Researcher: A phenylalanine on this MarR family transcriptional regulator meets two helices of our minibinder at once.

The target: MVEEDHIHQVVRSFREVNRVLYLITREEADKLDLTMMQLFVLQSLKKKPDISLGELADLVQVGNSTMSGIVERLVKLGLITRQRSETDRRSLVMRLTPEGEEKQQATYILFKERLSPLLEIPEDDLNRLLQLHDQILHKIKIKGE

The starting binder: MSLYEILKNSDDEEEREDAKEIIRMNFALFFLFYLFASPSGSESSKEDEEYAFRMLRAIFKALLLIEKEEEEEQ

Structure prediction before any mutation:
Amino acid sequence: MVEEDHIHQVVRSFREVNRVLYLITREEADKLDLTMMQLFVLQSLKKKPDISLGELADLVQVGNSTMSGIVERLVKLGLITRQRSETDRRSLVMRLTPEGEEKQQATYILFKERLSPLLEIPEDDLNRLLQLHDQILHKIKIKGE
Amino acid sequence: MSLYEILKNSDDEEEREDAKEIIRMNFALFFLFYLFASPSGSESSKEDEEYAFRMLRAIFKALLLIEKEEEEEQ
Repeated sequence: MVEEDHIHQVVRSFREVNRVLYLITREEADKLDLTMMQLFVLQSLKKKPDISLGELADLVQVGNSTMSGIVERLVKLGLITRQRSETDRRSLVMRLTPEGEEKQQATYILFKERLSPLLEIPEDDLNRLLQLHDQILHKIKIKGE
Repeated sequence: MSLYEILKNSDDEEEREDAKEIIRMNFALFFLFYLFASPSGSESSKEDEEYAFRMLRAIFKALLLIEKEEEEEQ
């Protein structure tokens, strides 16, 4: 009988899932031989093509020299190049190289494959799980401010 | 003291390691969200991407500090 601690069991369940997601991400990132910071930069360039080094530094609130150090390593690895901006031809922007595109796509595929056992759960059960999460959010929602 | 201040200033090694773990955990989780913000074109996917990016931005400097320390220990 587990009636005494359903609240504790639900909270523990969320913590355990969260911990597993973290451990999976850490394990898969190690296989890619890049730091999380480097993976972040690669993903950002995929989502924000042609962003300048100064713009990326501003977005994450670090100095240009700090961001330059991170980017320089990725340039040396052949994953990023600097190219002339199409909107300001005197400005240099960053782009993924073909090797950088492959590395970013390999990152996505690696994480997706690691999570693919979730798809062995029947679709109706997954849909029910998602509905239960929505119910939980409605029952314990944060009051607006 | 914020997690960033703990990383920089605490004399307690266990406290610093706990702060590092919290930062690593949150960055990894939000990176996973950022990575899986699908290009399917759905509006919820775009909202997921922007949220993940904002969260990653908020803890970027703390993770940078952690990664620089790990490089120097080698």

What are the answers based on?

Modeller: Every structure and outcome is computed, with binding judged from modelled interfaces and never measured. That phenylalanine is target Phe40, facing the binder's second and third helices.

Researcher: The first variant makes two binder edits, p.Glu21Lys and p.Glu67Gln. Glu21 hydrogen-bonds to target Tyr22, and Glu67 to target Thr35 beside Met37. What happens?

Modeller: It ranks about level with the start, which stays. Lys21 has no steady contact and Gln67 keeps only Met37, so both hydrogen bonds seem dispensable here.

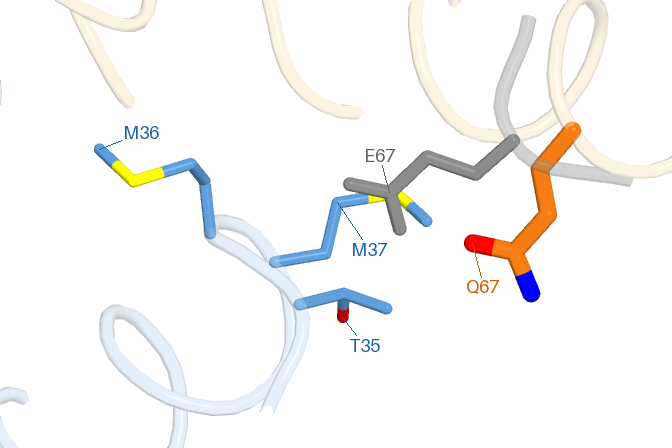
The edit p.Glu67Gln near target Thr35, Met36 and Met37, with the old side chain gray, the new orange and the target blue. Here and below, any dashes link polar atoms that lie close in one sampled model; the discussion ignores those that don't recur across predictions.

Researcher: Next come p.Phe36Tyr, p.Phe60Ile and p.Leu64Glu. Phe36 touches target Tyr108, Phe111, Lys112 and Leu115; Phe60 and Leu64 cover the patch around target Met37 and Ile70.

Modeller: That ranks far worse, with no reliable docking. Adding a hydroxyl and a charge to greasy surfaces may be costly, but the three edits cannot be separated.

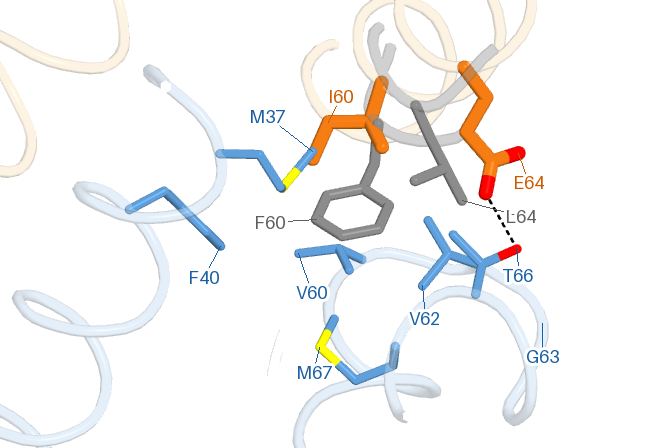
The edits p.Phe60Ile and p.Leu64Glu near target Met37, Phe40 and Thr66.

Researcher: What about p.Phe36Tyr with p.Leu35Trp? Leu35, on the second helix, also lies against target Tyr108 and Phe111.

Modeller: The pair scores far below the start, and its placement is uncertain. This aromatic patch may lack room for larger side chains. Tyr36 is common to both setbacks, though never tested alone.

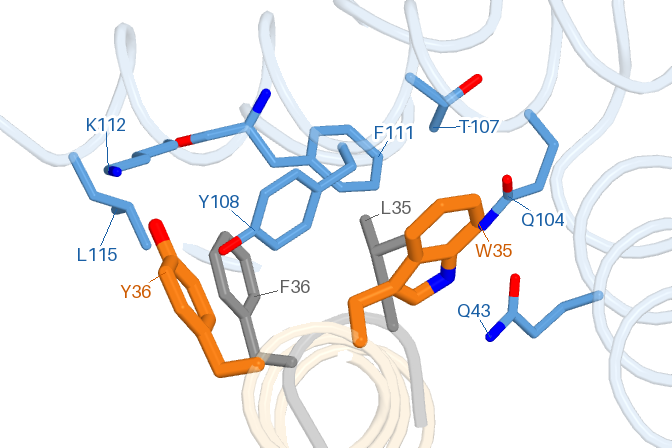
The edits p.Leu35Trp and p.Phe36Tyr near target Tyr108, Phe111 and Leu115.

Researcher: On the third helix, take p.Leu63Ala and p.Leu64Met. Both leucines touch target Met37, and Leu64 also reaches Thr66 and Ile70.

Modeller: The ranking hardly moves, so the start remains. Both still touch Met37, while Met64 keeps Thr66 but loses Ile70. Leucine itself seems unnecessary at either position.

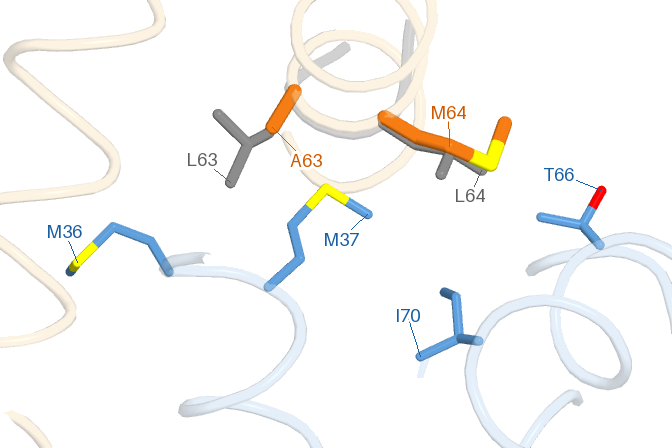
The edits p.Leu63Ala and p.Leu64Met beside target Met37, Thr66 and Ile70.

Researcher: And p.Glu21Trp with p.Leu64Phe, replacing the hydrogen bond to target Tyr22 and that same leucine?

Modeller: It ties with the start and is not kept. Trp21 rests on Tyr22 without the bond, and Phe64 keeps all three partners. Position 64 apparently accepts various hydrophobic shapes.

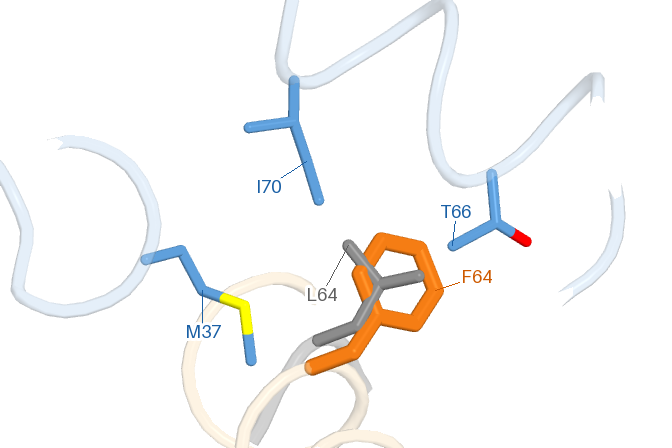
The edit p.Leu64Phe against target Met37, Thr66 and Ile70.

Researcher: Now p.Phe60Glu and p.Lys61Arg. Phe60 contacts target Met37, Phe40, Val60, Val62 and Ile70, while Lys61 grazes target Gln61.

Modeller: This ranks far worse, and no dependable complex emerges. The likelier culprit is the carboxylate, since those nonpolar neighbours cannot replace the water it would shed.

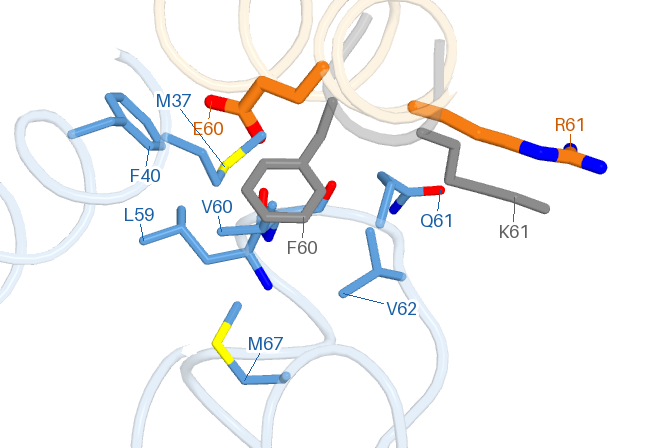
The edits p.Phe60Glu and p.Lys61Arg near target Phe40, Val60 and Gln61.

Researcher: How do p.Arg57Gln and p.Leu63Gln fare? Arg57 leans on target Val60, and Leu63 on target Met37.

Modeller: They score above the start and become the best design so far. Gln57 touches target Leu59 and hydrogen-bonds to its backbone, while Gln63 stays on Met37. An amide suits an available backbone group, so that bond plausibly helps, though neither edit is isolated.

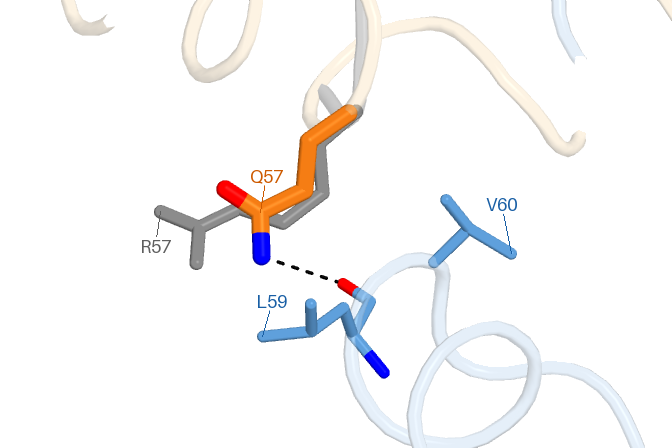
The edit p.Arg57Gln beside target Leu59 and Val60.

Researcher: From there, consider p.Arg24Pro and p.Glu71Lys. Arg24 lies on target Tyr22, and Glu71 forms a salt bridge with target Arg73.

Modeller: The variant ranks far worse. Pro24 still meets Tyr22, but Lys71 only brushes target Thr35. Proline may distort the second helix, and lysine may be repelled by Arg73.

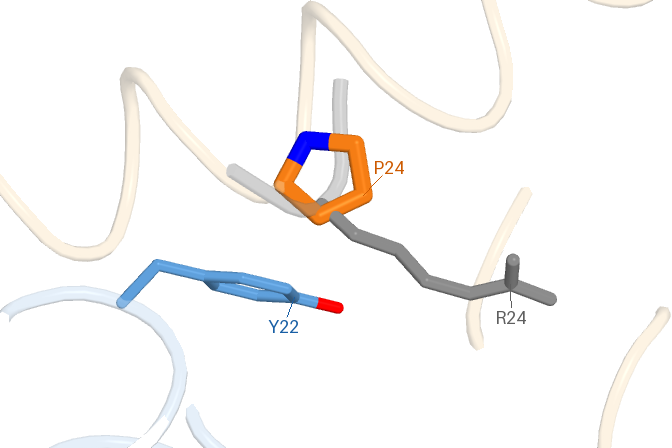
The edit p.Arg24Pro next to target Tyr22.

Researcher: Then p.Phe31Leu, p.Glu49Val and p.Phe60Trp? Phe31 contacts target Met36, Leu39, Phe40 and Gln43, Glu49 pairs with target Lys47, and Phe60 occupies the Met37 patch.

Modeller: Together they score far below the best design so far. Leu31 loses Gln43, Val49 loses the salt bridge, and Trp60 trades target Val62 for Met67. Binder Phe27 also leaves Phe40, so the bulky tryptophan may be displacing things.

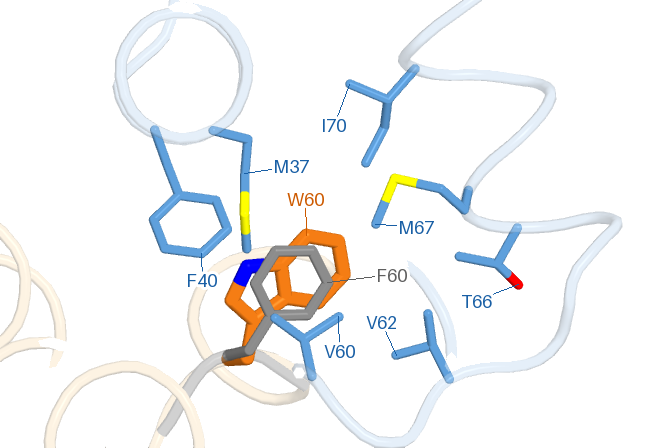
The edit p.Phe60Trp among target Met37, Phe40, Met67 and Ile70.

Researcher: Next are p.Met25Glu, where methionine touches target Tyr22, and p.Phe60Ala, at that same patch.

Modeller: This ranks better, and both edits carry forward. Glu25 stays on Tyr22, Ala60 touches only target Met37 and Val60, and binder Phe53 gains target Ser44 and Lys47. Perhaps a small residue lets the helix settle in a way isoleucine, glutamate and tryptophan do not, but Glu25 may share the credit.

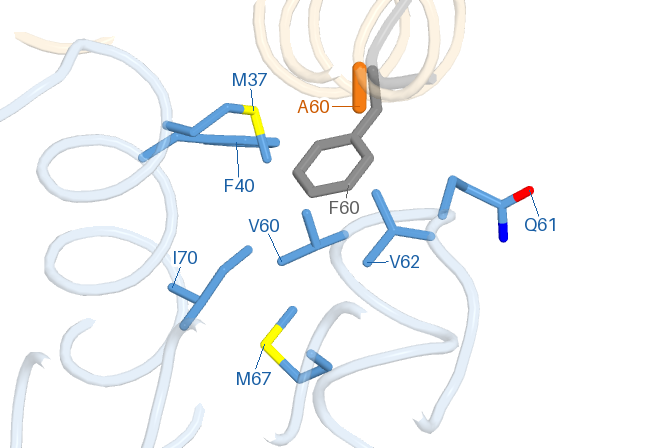
The edit p.Phe60Ala facing target Met37, Phe40 and Val60.

Researcher: What follows from p.Leu29Ile and p.Gln57Phe? Leu29 sits against target Asn18, Leu21 and Tyr22, and Gln57 bonds to the target's Leu59 backbone.

Modeller: They rank worse. Ile29 keeps those partners, and Phe57 spreads over target Phe40, Leu56, Leu59 and Val60. The extra packing may not repay the lost hydrogen bond, or isoleucine may suit the helix less well.

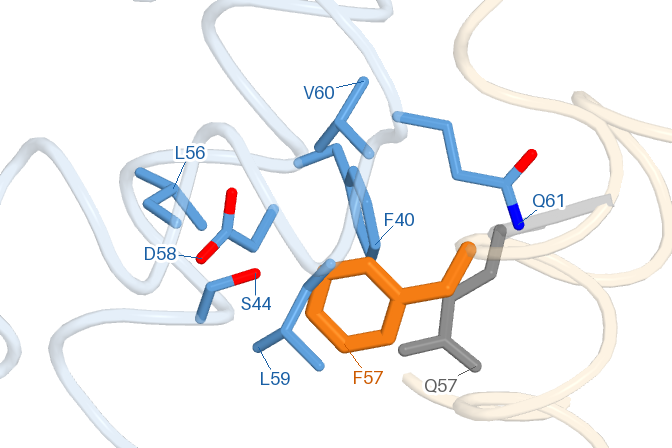
The edit p.Gln57Phe near target Phe40, Leu56, Leu59 and Val60.

Researcher: Take p.Leu29Gln at that site, with p.Gln63Trp and p.Glu67Met. Gln63 touches target Met37, and Glu67 now hydrogen-bonds to target Thr35 and the backbone of Met36 and Met37.

Modeller: The result ranks far worse. Gln29 only skims Asn18, Trp63 covers Met36 and Met37, and binder Met67 touches Thr35 without bonding. Backbone amides near a helix's start favor an acceptor, so losing the carboxylate probably contributes.

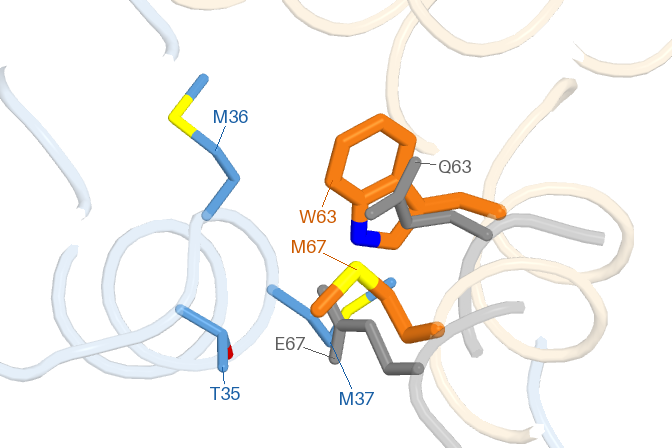
The edits p.Glu67Met and p.Gln63Trp by target Thr35, Met36 and Met37.

Researcher: And p.Arg24Gln, p.Leu29Asn and p.Leu35Gly? Arg24 and Leu29 meet the target around Tyr22, and Leu35 contacts target Thr107, Tyr108 and Phe111.

Modeller: That scores below the best design so far. Gln24 keeps Tyr22, but Asn29 and Gly35 hardly reach the target. Removing two leucines probably leaves hydrophobic surface uncovered, and glycine can loosen a helix.

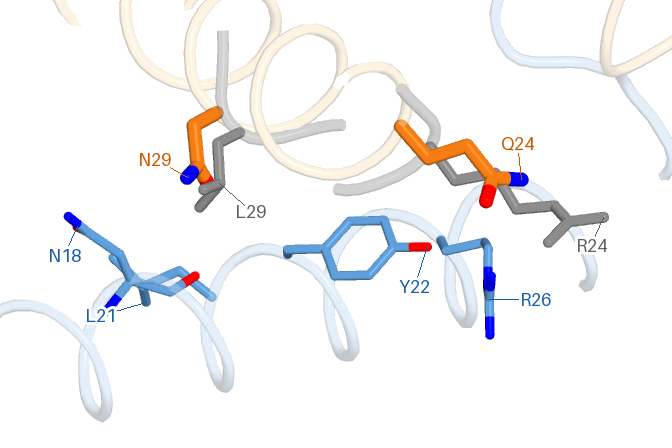
The edits p.Leu29Asn and p.Arg24Gln near target Asn18, Leu21 and Tyr22.

Researcher: What about p.Glu25Tyr and p.Phe27Tyr? Glu25 touches target Tyr22, and Phe27 touches target Met36, Met37 and Phe40.

Modeller: The two rank worse. Tyr25 adds target Asn18 and Arg19, but Tyr27 loses Phe40 and binder Glu21 leaves Tyr22. The hydroxyl at 27 may fit poorly among nonpolar neighbours, or Tyr25 may crowd the site.

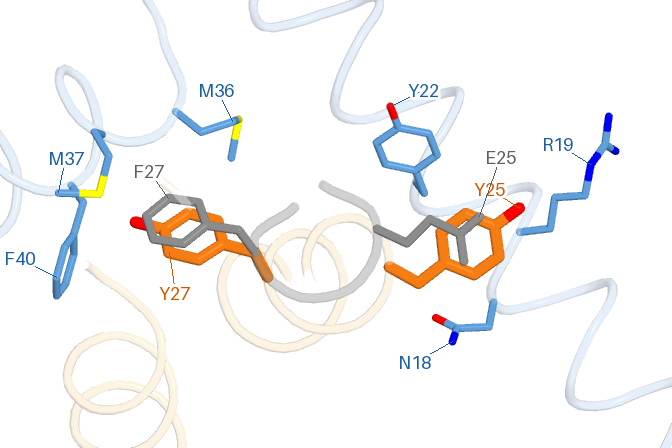
The edits p.Phe27Tyr and p.Glu25Tyr near target Tyr22, Met36 and Phe40.

Researcher: Now p.Pro39Lys and p.Glu67Phe. Pro39 closes the second helix against target Tyr108, and Glu67 holds its bonds around target Thr35.

Modeller: It falls far below the best design so far in the ranking. Lys39 keeps Tyr108 and hydrogen-bonds to target Gln105, but Phe67 finds no stable partner. The lost bonds at 67 again look responsible, without being isolated.

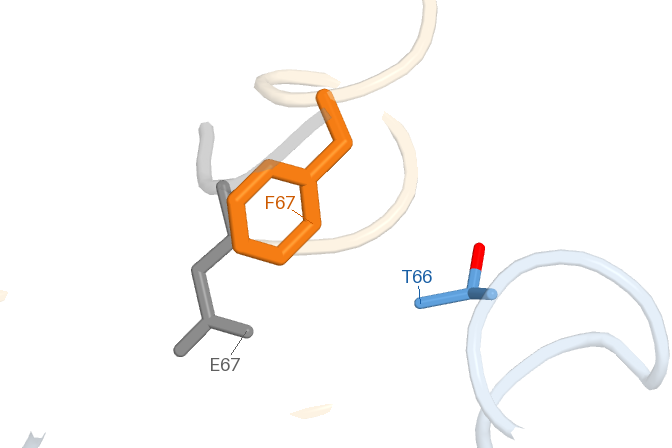
The edit p.Glu67Phe near target Thr66, with the old binder laid onto the new pose.

Researcher: Suppose p.Glu67Leu accompanies p.Glu71Lys, changing the partners of target Thr35 and Arg73.

Modeller: That variant ranks far worse. Leu67 only grazes target Thr35 and Met37, and Lys71 has no lasting contact. Every hydrophobic replacement at 67 accompanies a large drop, whereas glutamine was tolerated in the starting design, suggesting polarity matters. Repulsion at 71 could add to it.

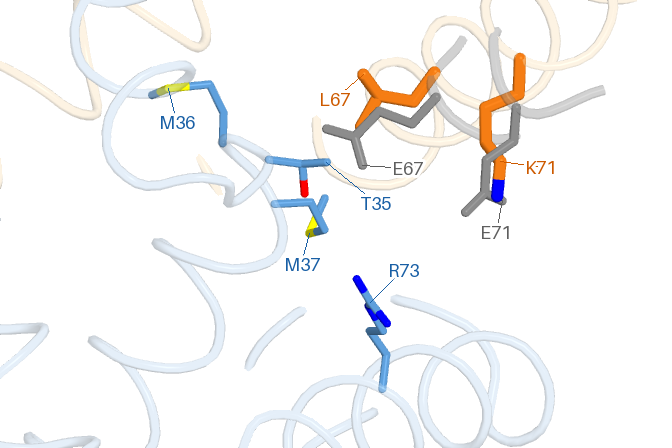
The edits p.Glu67Leu and p.Glu71Lys near target Thr35, Met37 and Arg73.

Researcher: How about p.Pro39Glu, p.Glu43Pro and p.Met55Gln? Pro39 touches target Tyr108; the other two, on the third helix, have no steady target contact.

Modeller: This ranks better and becomes the best design so far. Glu39 keeps Tyr108, hydrogen-bonds to target Gln43 and forms a salt bridge with target Lys46, while binder Phe31 and Tyr34 regain Phe40. The acid matching that lysine is the likeliest explanation, although Pro43 and Gln55, still without steady contacts, could act through the fold.

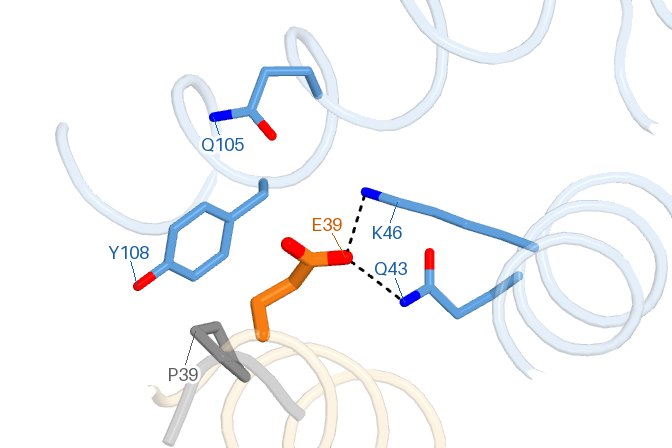
The edit p.Pro39Glu among target Gln43, Lys46 and Tyr108.

Researcher: And p.Glu25Arg with p.Glu71Leu, where the glutamates meet target Tyr22 and Arg73 respectively?

Modeller: They rank about the same and are not kept. Arg25 still lies on Tyr22, while Leu71 loses the salt bridge. Neither acid seems essential, so any harm from Lys71 would more likely reflect its positive charge than the missing bridge.

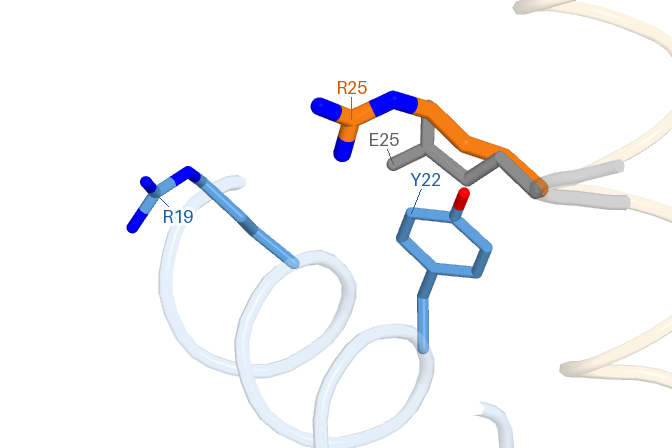
The edit p.Glu25Arg near target Arg19 and Tyr22.

Researcher: Which design comes out best overall?

Modeller: The one carrying p.Met25Glu, p.Pro39Glu, p.Glu43Pro, p.Met55Gln, p.Arg57Gln, p.Phe60Ala and p.Leu63Gln. It ranks far better than the start, with a confidently predicted interface.

Its sequence: MSLYEILKNSDDEEEREDAKEIIRENFALFFLFYLFASESGSPSSKEDEEYAFRQLQAIAKAQLLIEKEEEEEQ

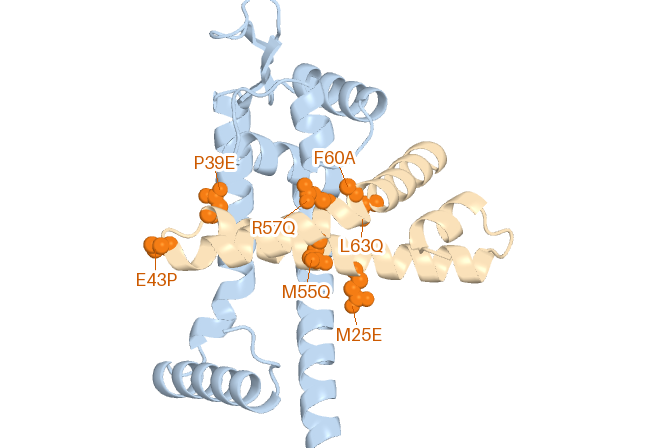
The final complex, target pale blue and binder pale orange, with side chains that differ from the start as orange spheres.

Researcher: So what does this target want from a binder?

Modeller: The predictions favor a hydrophobic face with well-placed polar partners around it. On the binder's second helix, Phe27 and Phe31 cover target Met36 and Phe40, Leu29 and Leu32 meet target Leu21, and Leu35 and Phe36 cover target Tyr108 and Phe111. On the third, Phe53 and Leu56 also meet Phe40; position 60 does well with alanine, and 64 takes leucine, methionine or phenylalanine.

For polar contacts, they favor Glu39 toward target Gln43 and Lys46, Gln57 toward the target's Leu59 backbone, and an acceptor such as Glu67 by target Thr35. Binder positions 21 and 25 look more permissive.

Since edits always come in groups, the cautions are inferences. The predictions disfavor tyrosine at binder 27 or 36, replacing Leu29 or Leu35, acids at 60 or 64, tryptophan at 60, proline at 24, hydrophobic residues at 67, and lysine at 71 near target Arg73.